# Swapping side chains on a nanobody against RidA

The target is enamine deaminase RidA.

Target sequence: MSIKFCNPKNVPMPAAGYSNLAIIPANRRLLVLAGQIGNIMNGDILDGIEAQYHQALDNINSIVLSEGGTFKDVARITIFLTEKPDNALIKKSNKHYFSEQPPAMSWIYVSELFRPDVKVEIEAIAAVN

Starting nanobody, numbered sequentially like the target: DVQLVESGGGLVHPGGSLRLSCAASGRTFSDYSMGWFRQAPGKDREFVAAIDTIGVAKYYADSVQGRFTISRDNDKNSVYLQMNSLKPEDTAVYYCAAARSSRLLLQQSEYDYWGRGTQVTVSS

Predicted complex (target, then binder):
């Protein structure tokens, strides 16, 4: 019933902490999330790209929880960033949210996002019962 | 369950600095989001700063932004508040607060565990 994450042997292994493939079983509800930014419940955007990244993952987790899932039900994320973050802090956030089998991912640097103070935006696709 | 003990308060002149510490006892400190609140005489307790369970996300009240820094050391089961450029209006009892949550928590009602507080006085 859970999503199967794997790295097929006929392609190179992931260059970072992602899975090459996420397989969603039949009969699952597909959750297609709007891009999440680093804002909190009062609407404020956190200061710093690393805090925004962490908060965007928290917002994704909250949306998936609202439909009865957990972060292991996130099949993929697409991360848009306006600048290079501190890799150690990104890994810390990933370890906090990702299970042993991380989602499929894309990392994309862009010139700007919605507003100048938005430094990261993360899209997600999840599948829950 | 966690028990919280604040320290590092005292008397300081305007423009001075203090570092508050909050020592937590109990297991699983890393599961707790932490906050600092303060209460001046005759006023309601107000939010000062919050930090998530892993110390990556932080949030500050407007009145202290740029002057105060919250941090945590999960190996020492401690959270800290570095207070710089102190003003007379920062005079208050400062409380450390904790809740088992992965989220930043801004509201007093969201916190389950509280310290007894430490007095900070900013005076000429």
């Amino acid at each position: 019933m859970s999503i199967k994450f794997c790295n097929p042997k006929n392609v190179p292994m992931p260059a970072a902490g992602y899975s090459n493939l996420a397989i969603i079983p039949a009969n699952r509800r597909l959750l297609v999330l709007a891009g999440q930014i680093g804002n909190i419940m009062n609407g404020d955007i956190l200061d710093g790209i690393e805090a925004q990244y962490h908060q965007a993952l928290d917002n994704i987790n909250s949306i998936v929880l609202s439909e009865g899932g957990t972060f292991k039900d996130v099949a993929r994320i697409t991360i848009f960033l306006t600048e290079k973050p501190d890799n150690a802090l990104i890994k810390k956030s990933n370890k906090h949210y990702f299970s042993e089998q991380p989602p499929a991912m894309s990392w994309i640097y862009v010139s700007e996002l919605f507003r100048p103070d938005v430094k990261v935006e993360i899209e997600a696709i999840a599948a829950v019962n | 369950d966690v028990q919280l003990v604040e320290s590092g308060g005292g008397l300081v002149h305007p423009g001075g600095s203090l570092r508050l510490s909050c020592a937590a006892s109990g297991r699983t400190f890393s599961d707790y989001s932490m906050g600092w609140f303060r209460q001046a005489p005759g006023k309601d307790r107000e939010f000062v700063a919050a930090i998530d369970t892993i110390g990556v996300a932080k949030y500050y009240a407007d009145s202290v932004q740029g002057r105060f820094t919250i941090s945590r050391d999960n190996d020492k089961n401690s959270v800290y508040l570095q207070m710089n450029s102190l003003k007379p209006e920062d005079t208050a009892v400062y409380y450390c607060a904790a809740a088992r949550s992965s989220r930043l928590l801004l509201q007093q009602s969201e916190y389950d565990y509280w310290g007894r507080g430490t007095q900070v006085t900013v005076s000429s």

All structures here are computed, and every gain, loss or tie in binding is an estimate, not a measurement.

## V to I at position 56, R to Y at position 103

I56 and Y103 on the binder: predicted binding is down against the starting design. In CDR2, I56 keeps valine's contact with target H54 and also reaches L89, K92 and S93. In CDR3, Y103 still hydrogen-bonds to target S62 but gives up arginine's salt bridge to D58, while binder Y59 slips off target L46. These losses may outweigh the added packing.

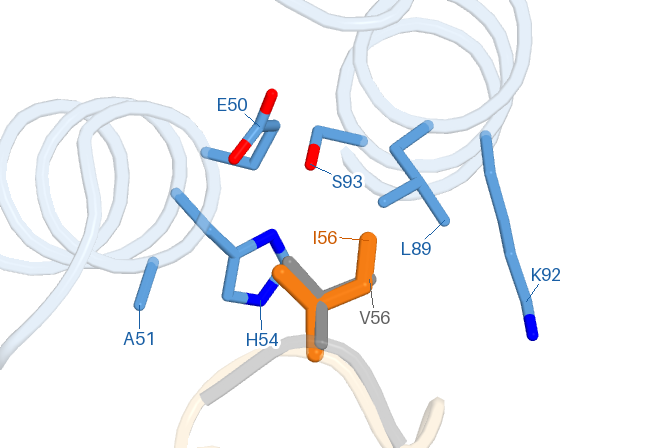
V to I at position 56 near target H54, L89, K92 and S93, with the old side chain gray, the new one orange and target residues blue. These views use one predicted model apiece and draw its polar contacts as dashes; some don't hold up in repeat predictions, and the text doesn't count them.

## S to T at position 101, R to Y at position 103

The T101 and Y103 variant shows sharply reduced predicted binding, with no reliable docking. S101 had no steady contact to lose, whereas R103 engaged target D58 and S62. Losing that charge could matter, as could crowding CDR3 with a branched threonine.

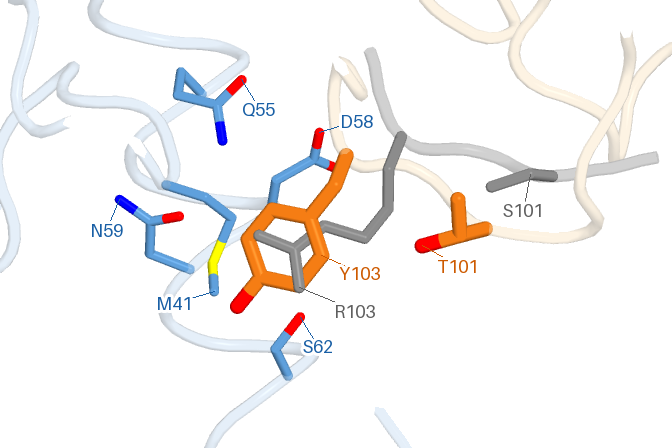
R to Y at position 103 and S to T at position 101, with target D58 and S62.

## I to L at position 54, Y to D at position 59

Relative to the working design, still the original, L54 with D59 seems to strongly disfavor the modelled complex. No trustworthy placement emerges. Binder I54 had rested against target H54, K92 and H96. Binder Y59 had covered target I40, D44 and L46 and hydrogen-bonded to N42 and D44. Aspartate removes that ring and would bring a negative charge near D44, a plausible liability.

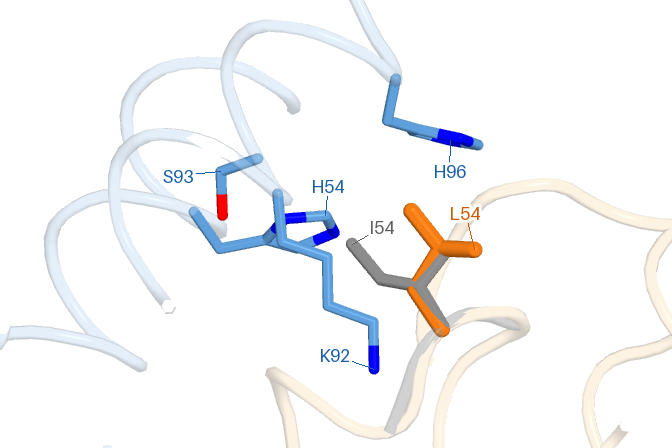
I to L at position 54, overlaid on the earlier pose beside target H54, K92 and H96.

## D to S at position 52, Y to W at position 59, R to N at position 103

Predicted binding, given S52, W59 and N103, drops steeply, and the binder's position becomes uncertain. The swaps disturb three polar links at once: D52 to target H54, Y59 to target N42 and D44, and R103 to target D58 and S62. None can be blamed alone.

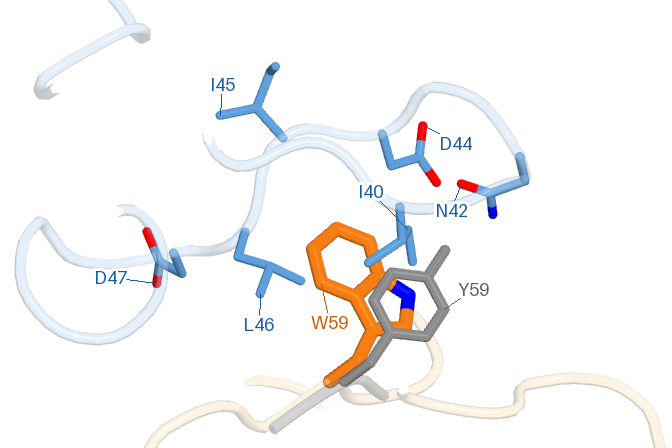
Y to W at position 59, with target I40, N42, D44 and L46.

## D to N at position 52, V to I at position 56

With N52 and I56, the binder is predicted to hold the target about as firmly. Asparagine keeps the hydrogen bond to target H54, so that bond appears not to need a charge. I56 adds contact with target L89 and K92, without a net gain. The original remains the working design.

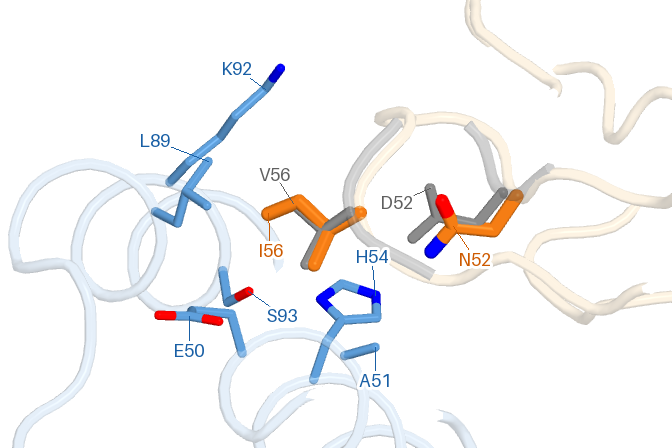
V to I at position 56 and D to N at position 52, with target H54, L89 and K92.

## R to N at position 100, L to I at position 106

N100 and I106 on the binder: predicted binding is up. L106 only grazed target I40 and N42, but I106 settles against both, and binder D52 now nestles against target H54. Isoleucine branches closer to the backbone, which may suit this patch. Position 100 makes no steady contact either way, though it could act indirectly. Both swaps enter the working design.

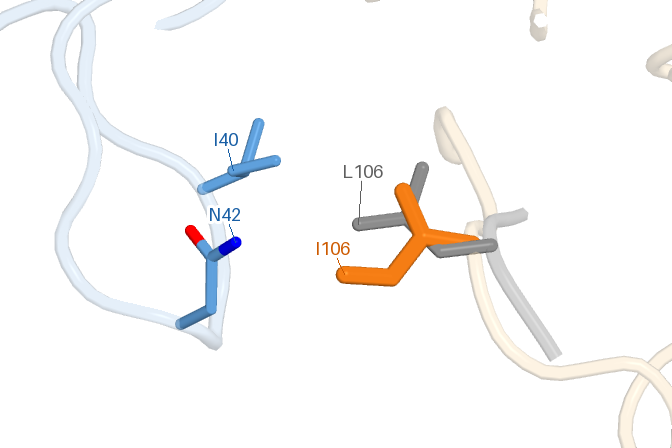
L to I at position 106, with target I40 and N42.

## Y to W at position 59, I to M at position 106

The W59 and M106 variant shows much weaker predicted binding. Tryptophan covers the same target residues as tyrosine but lacks its hydroxyl, and the hydrogen bonds to N42 and D44 vanish. M106 touches target I40 but loses N42, and binder D52 no longer packs against target H54. A new hydrogen bond from binder S102 to target D58 apparently cannot compensate.

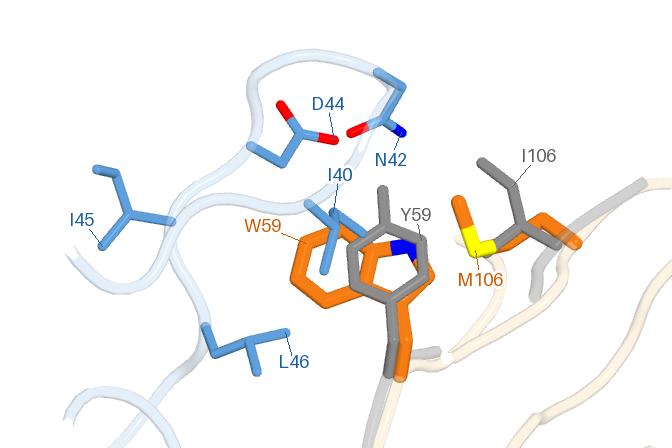
Y to W at position 59 and I to M at position 106, with target I40, N42, D44 and L46.

## T to I at position 53, A to D at position 57, Y to T at position 59

Relative to the working design, I53, D57 and T59 together seem to heavily disfavor the modelled complex, leaving no dependable pose. T53 only brushed target H96, and A57 skimmed target L46, A51 and H54. Aspartate would put a charge by that partly nonpolar surface, while threonine is probably too short to replace the tyrosine's contacts.

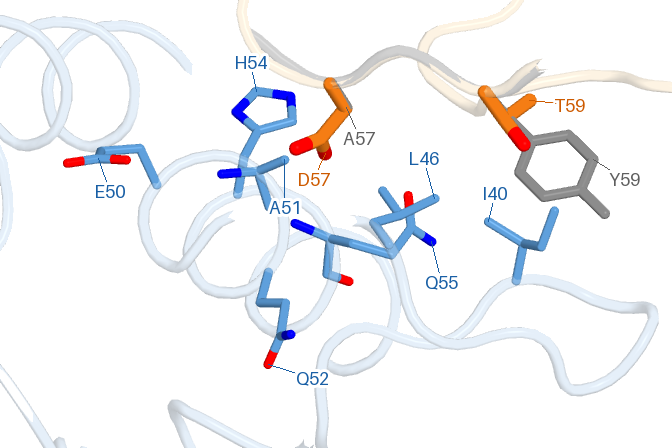
Y to T at position 59 and A to D at position 57, overlaid on the earlier pose near target I40, L46, A51 and H54.

## D to S at position 52, I to L at position 54

Predicted binding, given S52 and L54, falls a long way, with no convincing docking. Both original residues touched target H54, and the backbone of I54 hydrogen-bonded to target K92. Serine's shorter reach or leucine's different branching could unsettle this part of CDR2.

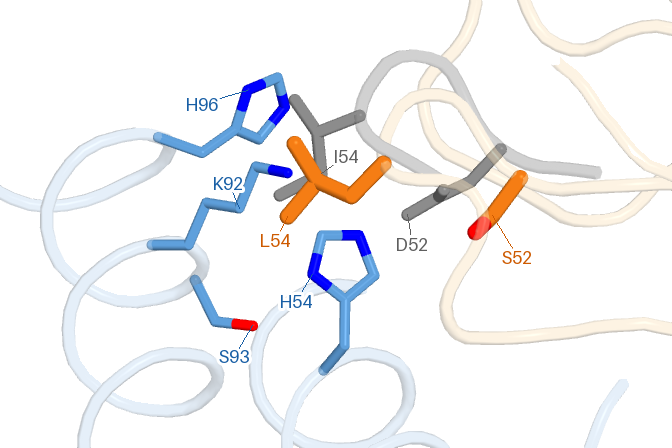
I to L at position 54 and D to S at position 52, with target H54, K92 and H96.

## T to S at position 53, V to I at position 56

With S53 and I56, the binder is predicted to hold the target more firmly. Position 53 still only brushes target H96. V56 touched target H54 and K92, and I56 adds E50, L89 and S93, although binder D52 loses its packing on target H54. The extra carbon plausibly fills space between the target's helices, but earlier I56 candidates brought no gain, so context seems to matter. Both swaps carry forward.

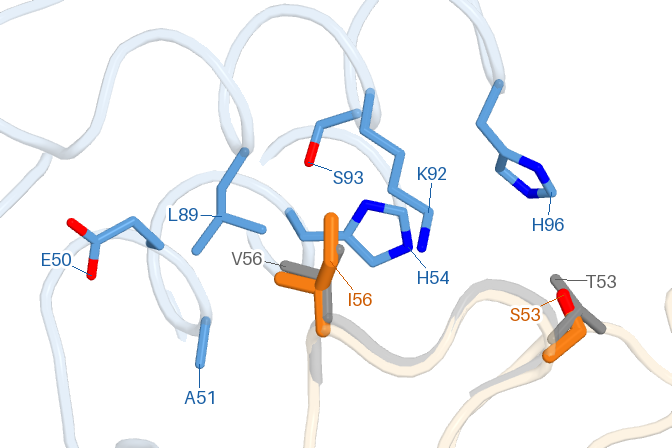
V to I at position 56 and T to S at position 53, with target E50, H54, L89, K92, S93 and H96.

## S to Y at position 53, R to L at position 103

Y53 and L103 on the binder: predicted binding is far down, and no credible pose remains. Leucine cannot reproduce arginine's salt bridge to target D58 or its hydrogen bond to S62. Tyrosine may also be too bulky beside target H96.

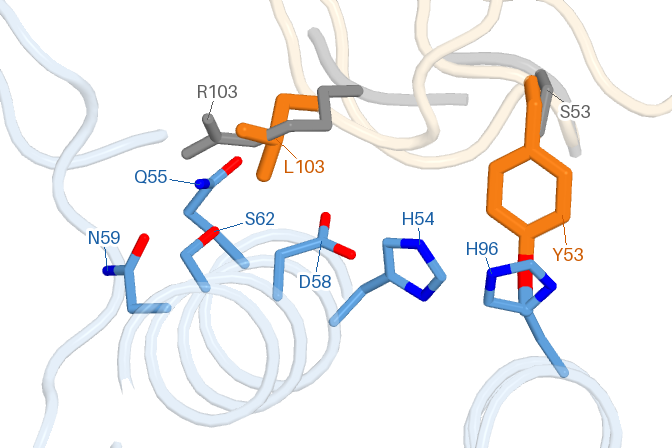
R to L at position 103 and S to Y at position 53, with target D58, S62 and H96.

## D to N at position 52, R to Y at position 103, Q to K at position 107

The N52, Y103 and K107 variant shows improved predicted binding. Y103 trades the salt bridge for hydrogen bonds to target N61, S62 and the backbone of D58 and S62, while still lying against D58. Elsewhere, N52 loses the hydrogen bond to target H54, I56 leaves target H54 and S93, and K107 finds no steady partner.

The richer network around Y103 may explain the gain, yet Y103 appeared in two earlier setbacks, so it probably depends on its surroundings. All three swaps join the working design.

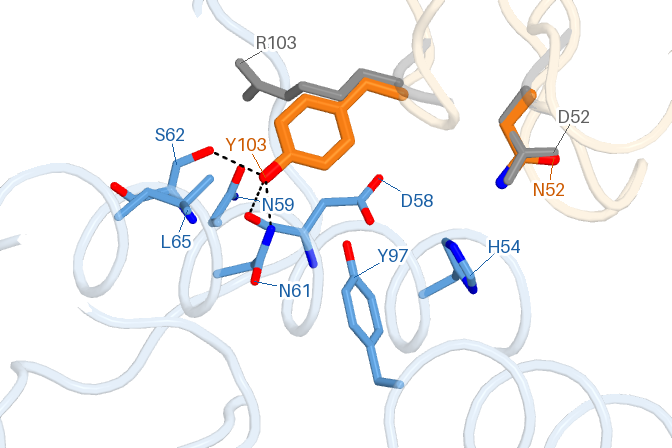
R to Y at position 103 and D to N at position 52, with target H54, D58, N61 and S62.

## N to D at position 52, I to V at position 56

Relative to the working design, restoring D52 and V56 seems to strongly disfavor the modelled complex, which loses any reliable pose. N52 hardly touched target H54, whereas I56 leaned on target E50, L89 and K92. Both restored residues were tolerated alongside R103, so the Y103 arrangement may need the larger side chain at 56, the neutral one at 52, or both.

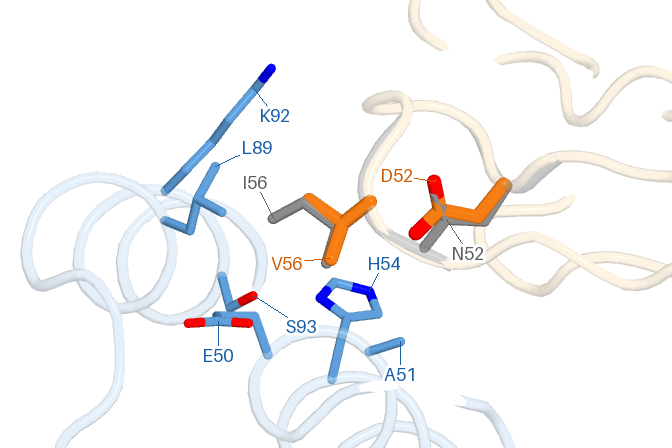
I to V at position 56 and N to D at position 52, overlaid on the earlier pose near target E50, H54, L89 and K92.

## N to R at position 100, Y to R at position 103, I to V at position 106

Predicted binding, given R100, R103 and V106, drops sharply. R103 regains the salt bridge to target D58 but forfeits the bonds to N61 and the target backbone. The smaller V106 loses target N42 and hardly reaches I40, while R100 has no steady contact. Binder I56 shifts from target E50 toward H54 and S93, and binder S102 loses a hydrogen bond to target H96. The salt bridge apparently cannot cover these losses.

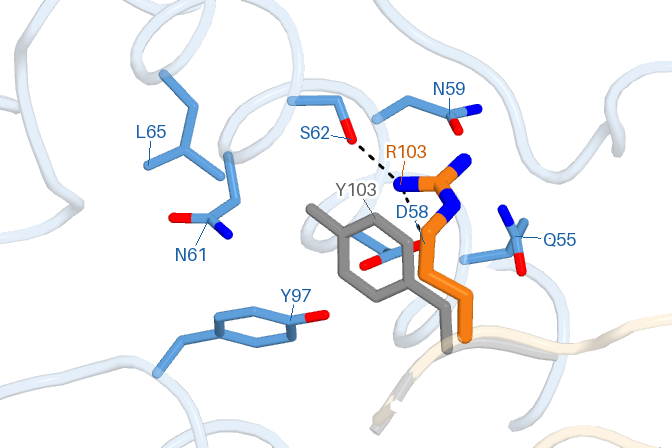
Y to R at position 103, with target D58, N61 and S62.

## Y to T at position 59, L to I at position 104

With T59 and I104, the binder is predicted to hold the target less firmly. T59 keeps only target I40, losing both hydrogen bonds and the packing on D44 and L46. Position 104 also leaves target L46, moving to I40. Binder S102 and Y103 each lose a hydrogen bond too. Uncovering the hydrophobic L46 likely adds to the cost.

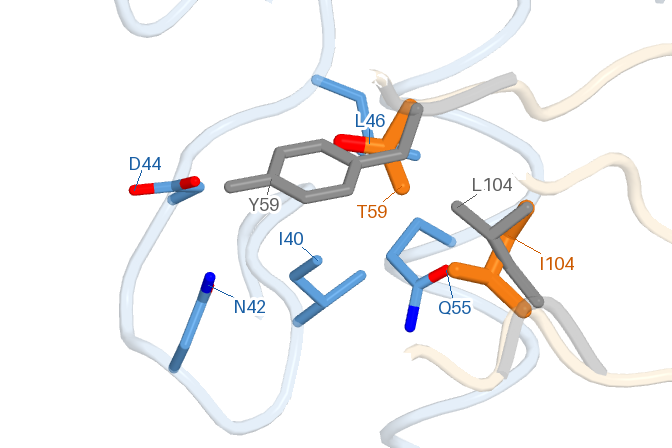
Y to T at position 59 and L to I at position 104, with target I40, N42, D44 and L46.

## I to M at position 56, Y to N at position 103

The M56 and N103 variant shows greatly reduced predicted binding. Methionine keeps isoleucine's partners and adds target H54 and S93. The short N103, however, only grazes target D58 and S62 and makes none of tyrosine's hydrogen bonds, which is the likelier cause.

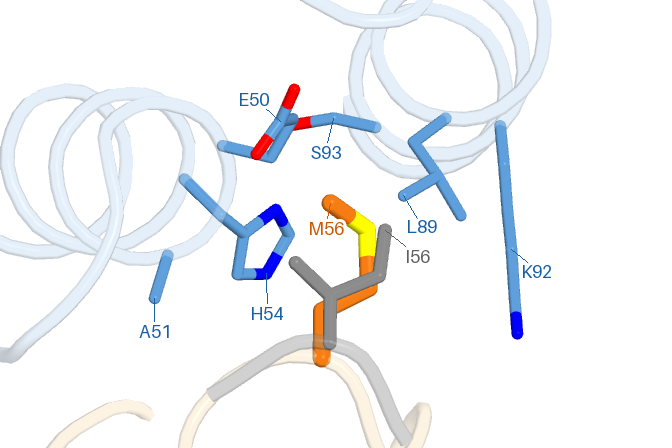
I to M at position 56, with target E50, H54, L89, K92 and S93.

## What RidA wants from a binder

The best design carries N52, S53, I56, N100, Y103, I106 and K107. It has a confidently modelled interface and is predicted to bind far better than the start.

Final sequence: DVQLVESGGGLVHPGGSLRLSCAASGRTFSDYSMGWFRQAPGKDREFVAAINSIGIAKYYADSVQGRFTISRDNDKNSVYLQMNSLKPEDTAVYYCAAANSSYLLIKQSEYDYWGRGTQVTVSS

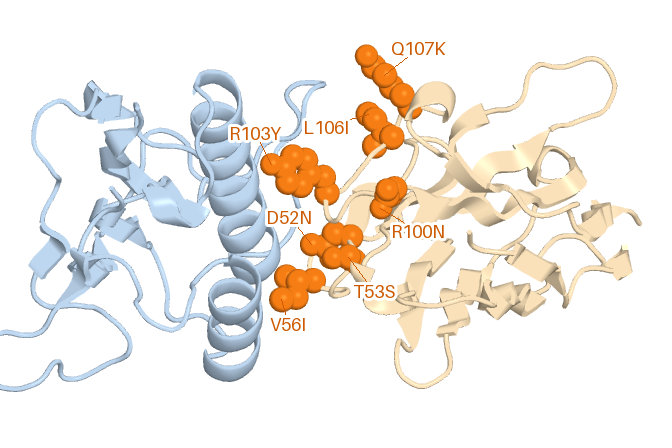
The final complex, with the target pale blue, the binder pale orange and changed side chains as orange spheres.

On the target's loop, the predictions favor tyrosine at binder position 59, whose ring covers I40 and L46 and whose hydroxyl can bond to N42 and D44. Every candidate that replaces it fares worse. Binder L104 and I106 complete this patch, against target L46 and against I40 and N42 respectively.

On the helices, the predictions favor branched hydrophobic residues in CDR2: I54 against target H54 and K92, and I56 against target E50, L89 and K92. In CDR3, S102 hydrogen-bonds to target H96, and position 103 needs a long side chain that can hydrogen-bond around target D58 and S62. Arginine serves there, while tyrosine comes out ahead only in the later context that includes N52, I56 and K107.

The predictions discourage short or purely nonpolar residues at 103, serine at 52, bulk at 53, leucine at 54, and methionine or valine at 106. Since every candidate combines swaps, these preferences are inferences, best tested one position at a time.